# Tuning a nanobody against a C40 family peptidase

The surface covered by this nanobody combined helix, strand and loop, with greasy side chains lying among lysines and a histidine. It belonged to a C40 family peptidase from Enterobacterales, possibly a single domain of the full protein.

Target sequence: MSKFYSKWKGVKYKWGGTSMAGIDCSAFTREAFKKLHISLPRTTTEQIKHGTEVQKSNLKIGDLVFFKTTPQQRHVGIYVGNGKFMHASSSKGVTISSLDNPYWVEHYELSKRITS

Starting nanobody: QVQLQESGGGLVQAGGSLRLSCAASGGTSSLVAMAWFRQAPGKAREFAAGILNVFDVGDYEDSVKGRFTISRDNAKNTMYLQMNSLKPEDTAVYYCAAARRFSGGLLWRPGVFDYWGKGTQVTVSS

This is the structural model for those sequences.
């Protein structure tokens, strides 16, 4: 049996990538939401406009979490519970990271709840 | 029409283990979430454990966290609940439930689930 994360884990980051050969952060969230039968926009700039903003303290599984990794670059992941999010990391590929990690705390922007 | 069939319930001594199965049939490709609910005598049906088809990690009610593990076998369209370190308070009818649509923030309330099994009895003796 293949689970979504197990299938994608370790796939390398590729800016503009959309496949198992390399994928970027917003393409990865789109792939995950396809499994939920929800079509997300391609880019972080459009994804952040979707849904309803939620406070970090009220995150639930499936919420999108956004970060400003630089003033010009936005990153996105999917909250998976217990303070953790699933994302395509530019340094580690597809992985699960902690929202309590100082880097992600420093760069946190906002979170969005997507409804079908 | 999706149909859900639970199995694996029974009588077990405290400290023991059981594995519940929920076989899903009919239009199952539309399912995005599955969960186990339980109902003890005289109590409301309550969430025990849930899983989204996209995640490897289940979500759990606090009283079962660390003791129960939810999993799926997509090839068999079957969800499992591994129940370890069972306690008398785990005695209940366990229901499998499934949902067709993602409800943002995925509230594990009975009302968000479209399909239900008939339930399987789990009895934990002291």
């Amino acid at each position: 049996m293949s689970k979504f994360y197990s299938k994608w884990k370790g796939v390398k980051y590729k800016w503009g990538g959309t496949s198992m050969a390399g994928i970027d952060c917003s393409a990865f969230t789109r792939e995950a939401f396809k499994k939920l039968h929800i079509s997300l926009p391609r880019t972080t700039t459009e994804q952040i406009k979707h849904g309803t903003e939620v406070q970090k303290s009220n995150l639930k599984i499936g919420d999108l979490v956004f970060f400003k990794t630089t003033p010009q670059q936005r990153h996105v992941g999917i909250y998976v519970g217990n303070g953790k999010f699933m994302h395509a990391s530019s340094s580690k590929g597809v992985t699960i990271s902690s929202l309590d990690n100082p880097y992600w705390v420093e760069h946190y922007e906002l979170s969005k709840r997507i409804t079908s | 029409q999706v149909q859900l069939q639970e199995s694996g319930g029974g009588l077990v001594q405290a400290g023991g283990s059981l594995r519940l199965s929920c076989a899903a049939s009919g239009g199952t490709s539309s399912l995005v979430a599955m969960a186990w609910f339980r109902q003890a005598p005289g109590k409301a049906r309550e969430f025990a454990a849930g899983i989204l088809n996209v995640f490897d990690v289940g979500d759990y009610e606090d009283s079962v966290k660390g003791r129960f593990t939810i999993s799926r076998d997509n090839a068999k369209n079957t969800m499992y609940l591994q129940m370890n370190s069972l306690k008398p308070e785990d005695t209940a009818v366990y229901y499998c439930a499934a949902a067709r649509r993602f409800s943002g923030g995925l509230l594990w309330r009975p009302g968000v689930f479209d399909y239900w099994g008939k339930g399987t009895q789990v009895t934990v003796s002291s």

Residues are numbered sequentially along each chain, not by an antibody scheme. All structures and changes in binding came from computation, not experiment.

At the start, the nanobody's first binding loop, CDR1, lay against target L36 and H37. CDR2 spread from target F4 and L36 across to I61 and M86, while CDR3 reached target L36, I38 and K60. Every mutation below was in the nanobody, and each design was built on and compared with the best design so far.

## F102->Y/S103->R

In CDR3, F102 rested against target L36 and I38, while S103 had no lasting partner. Changing both was predicted to be harmless but no help, and neither mutation was kept. Y102 made the same contacts as phenylalanine, and R103 only grazed target T115.

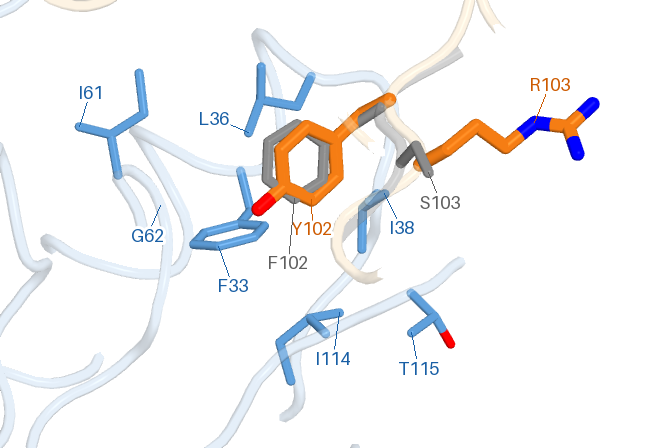
F102->Y/S103->R near target L36, I38 and T115, with old side chains in gray, new ones in orange and target residues in blue. These views use one predicted model apiece and draw its polar contacts as dashes; a bond that most other predictions lack is treated as absent in the text.

## F102->Y/L107->R/V112->K

F102, on target L36 and I38, was now changed along with two other CDR3 residues: L107, which leaned on target K60, and V112, which made no regular contact. Predicted affinity rose, and this became the best design so far.

Y102 kept its packing and gained a backbone hydrogen bond to target S116. R107 hydrogen-bonded to the backbone of target I61, despite the like charge of target R113 nearby, and K112 stayed clear. Nanobody V57 also met target I61, and nanobody R100 formed a backbone hydrogen bond to target H37. The added bonds may explain the gain, but no single mutation can be credited.

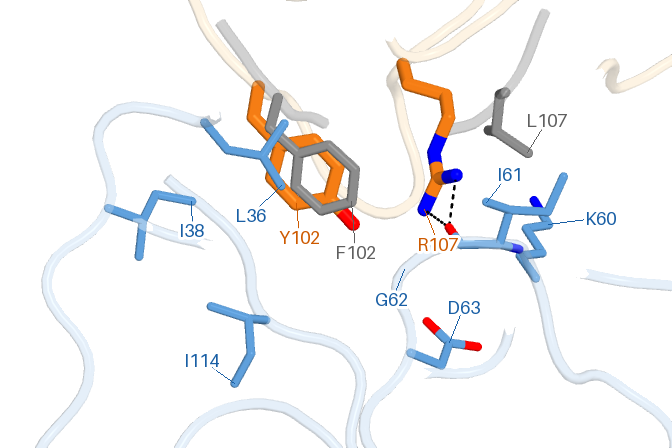
F102->Y and L107->R with target L36, I38, K60 and I61.

## S29->D/A99->S

Neither S29 in CDR1 nor A99 in CDR3 touched the target consistently. The double mutant outperformed the best design so far in silico and replaced it. The new residues found no partners either, although nanobody R107 now lay against target K60. An indirect effect on loop shape is possible.

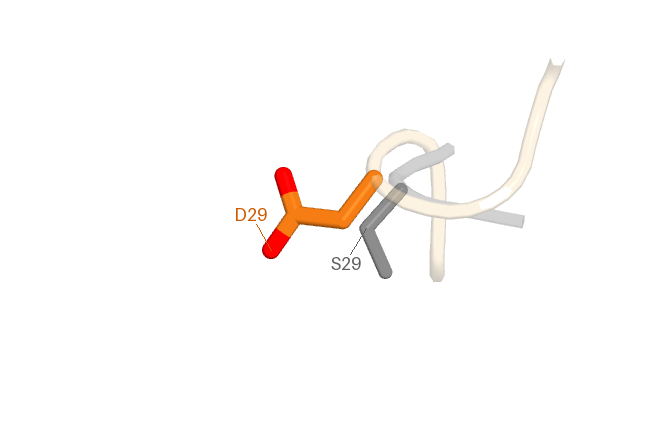
S29->D, with no target residue close enough to draw.

## F55->Y/D56->G/R107->G

In CDR2, F55 sat among target L36, I61, G62, I78, V80 and M86, and D56 touched target S2. R107 held target K60 and the I61 backbone. The modelled interaction got much weaker, and the mutations were dropped. The nanobody could no longer be placed reliably, leaving no contacts to show which change mattered.

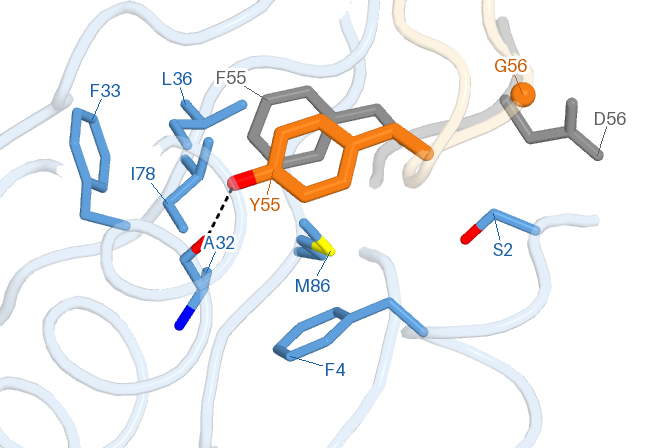
F55->Y and D56->G with target S2, L36, I78 and M86.

## S103->R

S103, still without a partner, was this time changed alone. The design underperformed in silico and was set aside. R103 made no stable contact, and nanobody R107 lost its packing against target K60. Arginine may have unsettled the loop while offering nothing in return.

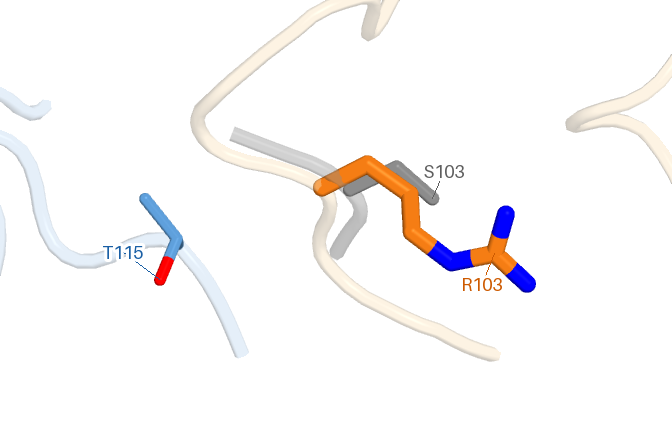
S103->R beside target T115.

## D56->Y/V57->W/G105->E

D56 touched target S2, V57 rested on target I61, and G105 in CDR3 brushed target R113. Predicted affinity fell sharply, so none of the mutations was retained.

Yet new contacts appeared. Y56 met target M1, and W57 spread over target V80, G81, N82, K84 and I96. E105 lay against target R113 and T115 and hydrogen-bonded to target T52. However, position 57 left target I61, and nanobody R107 slipped off target K60. The larger side chains perhaps disturbed the fit: touching more surface need not improve a design.

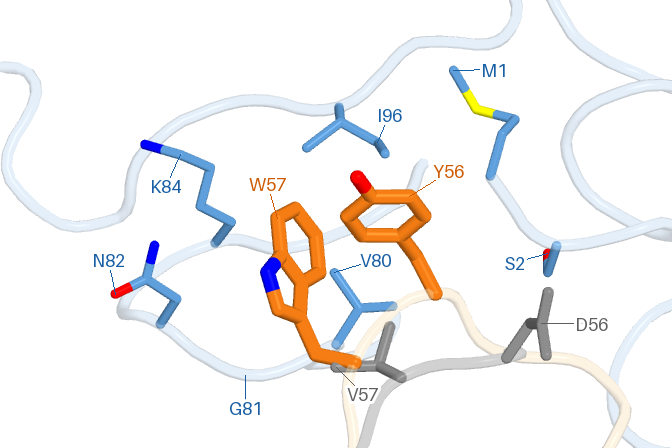
D56->Y and V57->W with target M1, S2, V80, N82 and I96.

## L52->F

L52 in CDR2 lay against target I61. Phenylalanine left predicted affinity about the same and was not adopted. F52 lost that contact, but nanobody V54 reached target A32, Y102 reached target F33, and G104 formed a backbone-to-backbone hydrogen bond with target T115. These gains may have offset the loss.

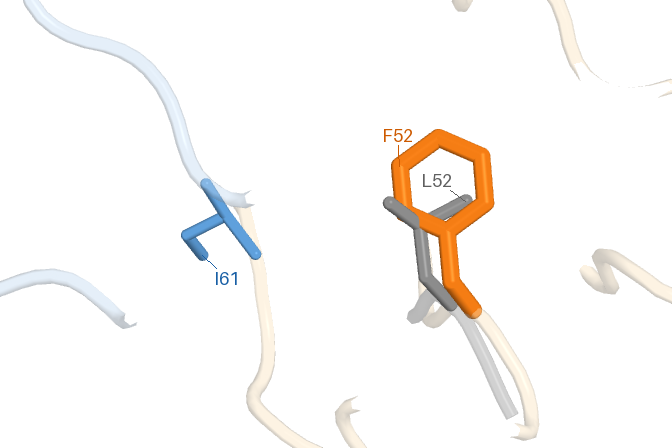
L52->F beside target I61.

## Y102->M

The ring of Y102 covered target L36 and I38. Methionine was predicted to be harmful and was discarded. M102 still touched target L36 and hydrogen-bonded to its backbone, but lost I38. The whole nanobody shifted, its V32 leaving target L36 and H37 and its F55 leaving target M86, despite some new CDR2 contacts. A flat ring probably steadied this spot better than a flexible chain.

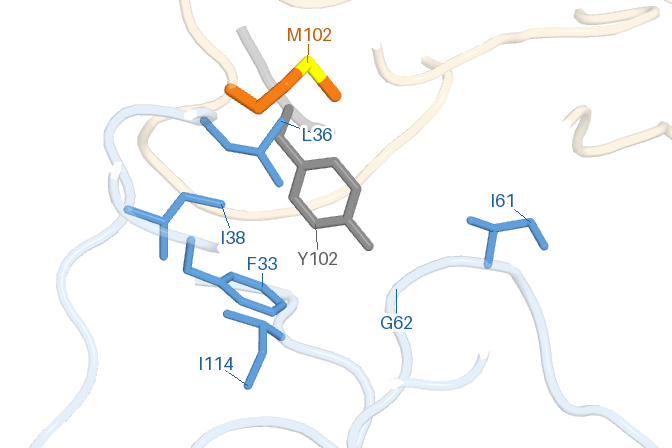
Y102->M with target F33, L36 and I38.

## F55->Y

This mutation added just a hydroxyl to F55, in its hydrophobic pocket between target L36, I61, I78, V80 and M86. The design underperformed badly in silico and was rejected. No dependable binding position emerged. Burying a polar group among greasy side chains is costly, which is the likely reason. This mutation alone could also account for the earlier F55->Y/D56->G/R107->G result.

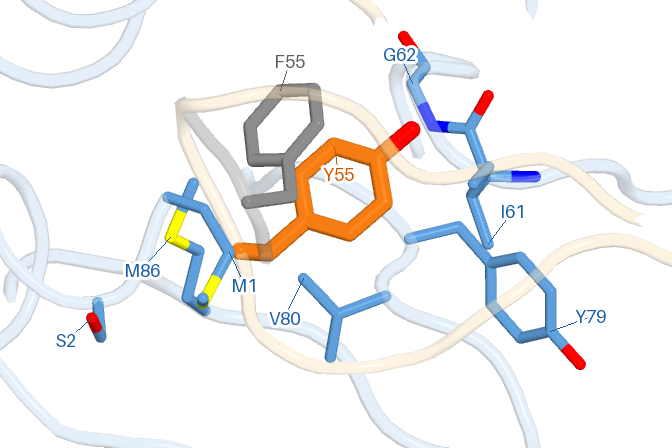
F55->Y with target I61, G62, V80 and M86.

## S30->P/V32->P

In CDR1, S30 skimmed target H37, and V32 nestled against target L36 and H37. The prolines were predicted to be very harmful and were not kept. P30 lost touch with the target, and nanobody R107 left target K60, but P32 retained valine's partners and CDR2 gained contacts. This hardly explains so large a drop, though proline's rigid backbone may have strained the loop.

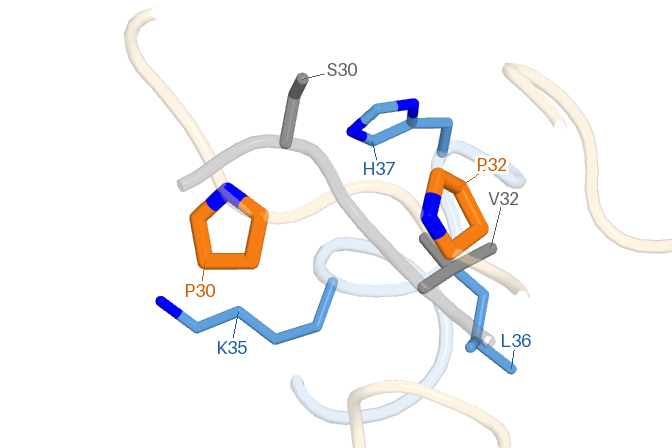
S30->P/V32->P with target K35, L36 and H37.

## L52->G/F55->K

L52 bordered target I61, next to the pocket filled by F55. With both replaced, the modelled interaction weakened greatly, and the design was abandoned. Its placement on the target was uncertain. Lysine would bring a charge into a hydrophobic pocket and glycine would remove neighbouring bulk, but their effects were not separated.

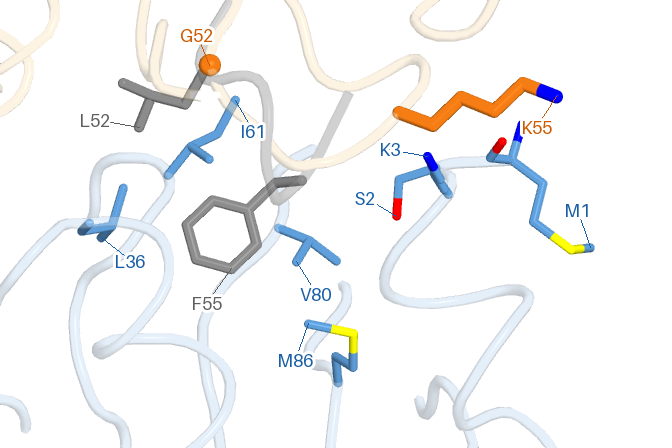
L52->G/F55->K laid onto the earlier design's pose, with target L36, I61, V80 and M86.

## V57->D/G104->F

V57 rested on target I61, while G104 in CDR3 lightly touched target R113 and I114. Predicted affinity dropped steeply, and neither mutation went forward. D57 hydrogen-bonded to target N82 instead of touching I61. F104 settled among target F33, L36, I38, G62, R113 and I114, while nanobody Y102 lost both L36 and I38. The new ring apparently displaced the existing one, although aspartate may share the blame.

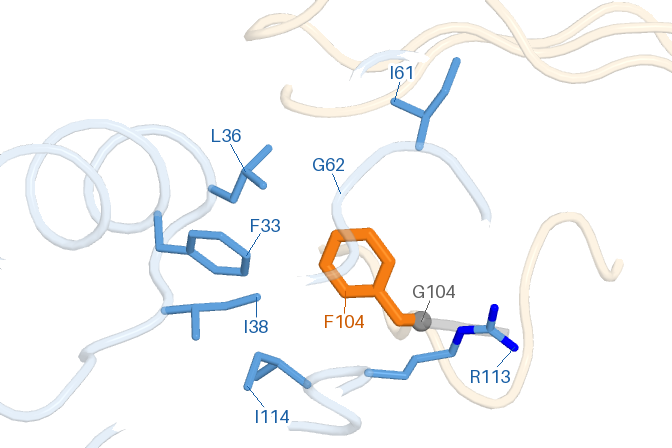
G104->F with target F33, L36, I38, R113 and I114.

## F55->L/G104->L/G105->D

F55 filled the pocket around target I78 and M86. G104 and G105 both grazed target R113, and G104 also brushed I114. This design fell far short of the best design so far in silico and was dropped. No trustworthy complex was obtained. Leucine might underfill the pocket, or CDR3 might need its glycines.

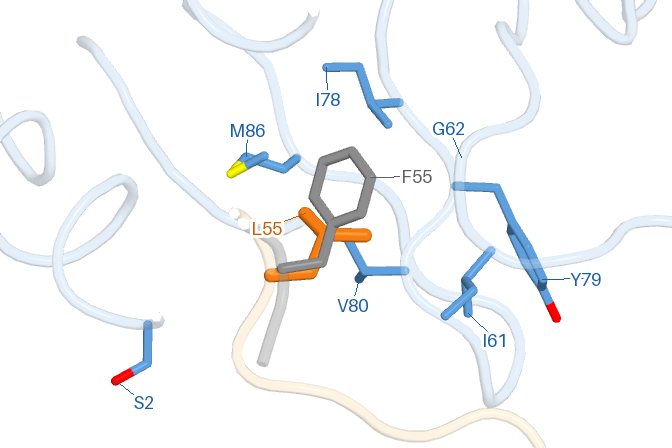
F55->L with target I61, I78, V80 and M86.

## N53->I

N53 in CDR2 made only glancing contact with target S2. Isoleucine was predicted to be helpful, giving a new best design so far. I53 touched target S2 just as lightly, so the contacts did not explain the gain. Its branched side chain may have steadied the loop carrying V54 and F55.

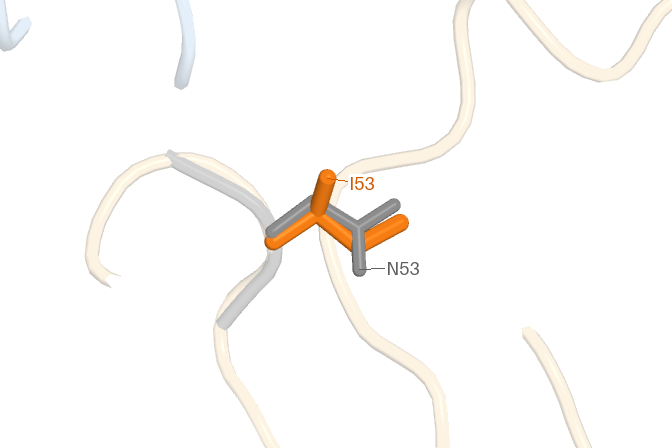
N53->I, with no target residue near enough to show.

## G58->S/G104->V

G58 in CDR2 just reached target I61, and G104 skimmed target R113 and I114. The modelled interaction became far weaker, and both glycines stayed. The variant had no well-defined position on the target. Glycine permits tight turns and close approaches, which either substitution could have prevented.

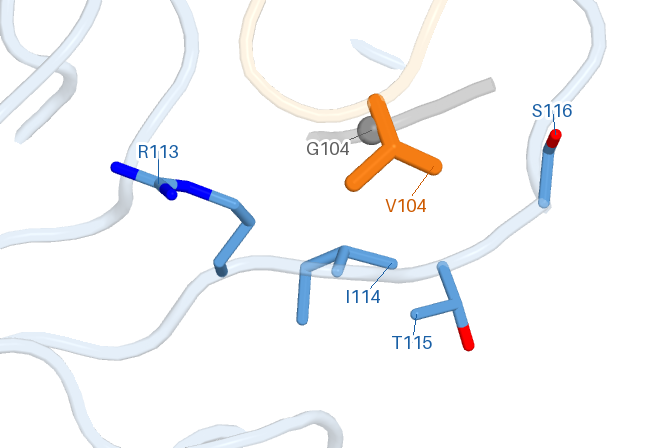
G104->V with target R113, I114, T115 and S116.

## D29->S/Y102->F/R107->L

These mutations restored three starting residues. D29 had no partner, Y102 covered target L36 and I38, and R107 engaged target K60 and the I61 backbone. The combination was predicted to be very harmful and was discarded.

S29 stayed clear of the target. F102 kept the ring's partners and added target G62 and backbone hydrogen bonds to S116. However, L107 made no lasting contact, nanobody F55 lost target I61 and G62, and nanobody V32 lost target H37. Removing arginine's hydrogen bond is a plausible cause, though it was not isolated.

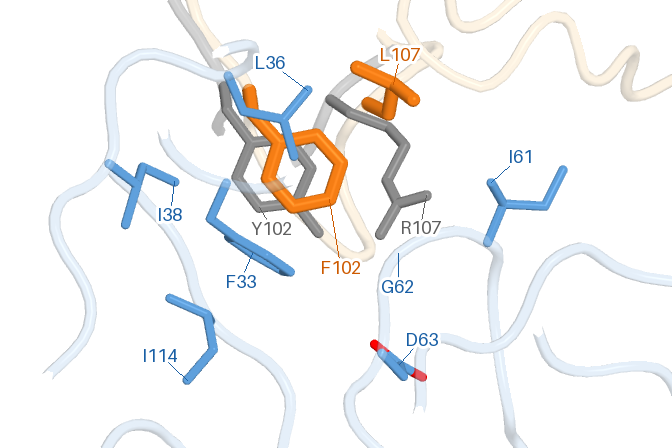
Y102->F and R107->L with target L36, I38, I61 and G62.

## V32->N

V32 sat against target L36 and H37. With asparagine there, predicted affinity plunged, so valine remained. The nanobody no longer docked convincingly. A polar amide was probably a poor partner for the leucine.

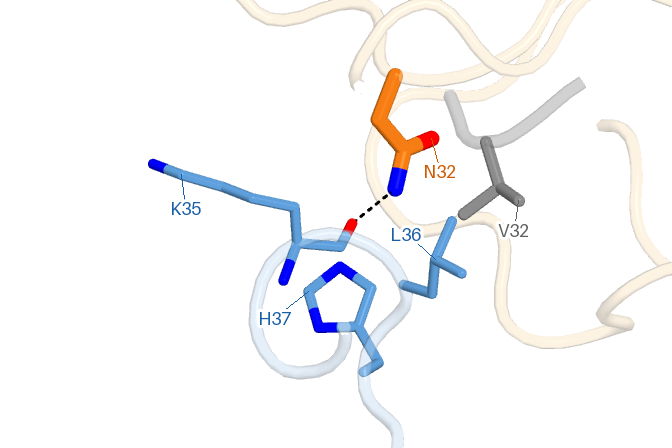
V32->N with target K35, L36 and H37.

## Y102->P

Y102 lay across target L36 and I38. The proline variant underperformed severely in silico and was not kept. Its binding position could not be established. Proline removed the aromatic ring and restricted the backbone, either of which could have disrupted CDR3.

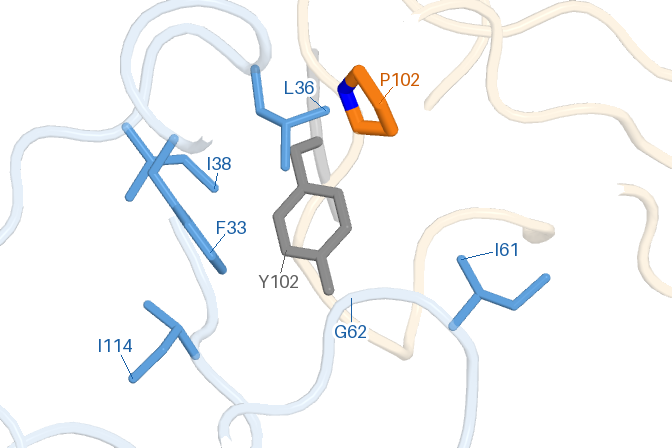
Y102->P with target F33, L36 and I38.

## The best design and what the target wants

The best design overall carried S29->D/N53->I/A99->S/F102->Y/L107->R/V112->K. It far outperformed the starting nanobody in silico, and its interface was modelled with confidence.

Final nanobody: QVQLQESGGGLVQAGGSLRLSCAASGGTDSLVAMAWFRQAPGKAREFAAGILIVFDVGDYEDSVKGRFTISRDNAKNTMYLQMNSLKPEDTAVYYCAASRRYSGGLRWRPGKFDYWGKGTQVTVSS

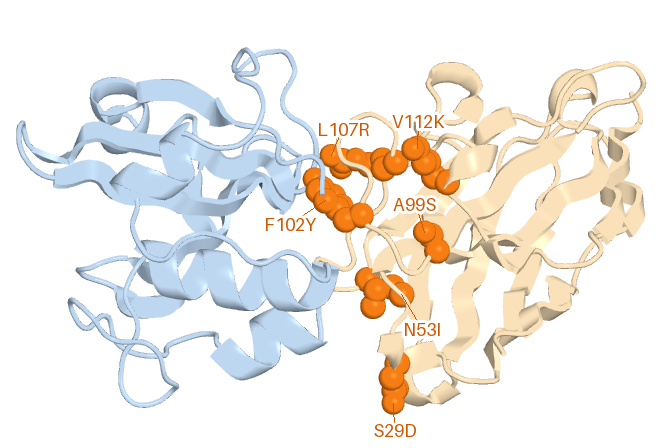
The whole final complex, with the target in pale blue, the nanobody in pale orange and side chains that differ from the start as orange spheres.

The predictions favored a hydrophobic core with hydrogen bonds at its edges. Nanobody F55 filled the pocket formed by target L36, I61, G62, I78, V80 and M86, where even an added hydroxyl was poorly tolerated. Target L36 was also covered by nanobody V32, V54 and Y102. Position 32 favored a small nonpolar side chain, and position 102 an aromatic ring that also reached target I38.

Around this core, nanobody L52 and V57 rested on target I61, although the L52 contact appeared dispensable. R107 touched target K60 and hydrogen-bonded to the I61 backbone, while V54 and R100 made backbone hydrogen bonds to target S2 and H37, respectively. Isoleucine was favored over asparagine at nanobody position 53, despite minimal contact.

The predictions argued against polar groups at nanobody positions 32 and 55, arginine at 103, and losing the ring at 102. They also discouraged adding prolines to CDR1 or replacing glycines 58, 104 and 105, though those changes were only tried in combination. Above all, they favored preserving the fit of F55 and Y102 over reaching for more target surface.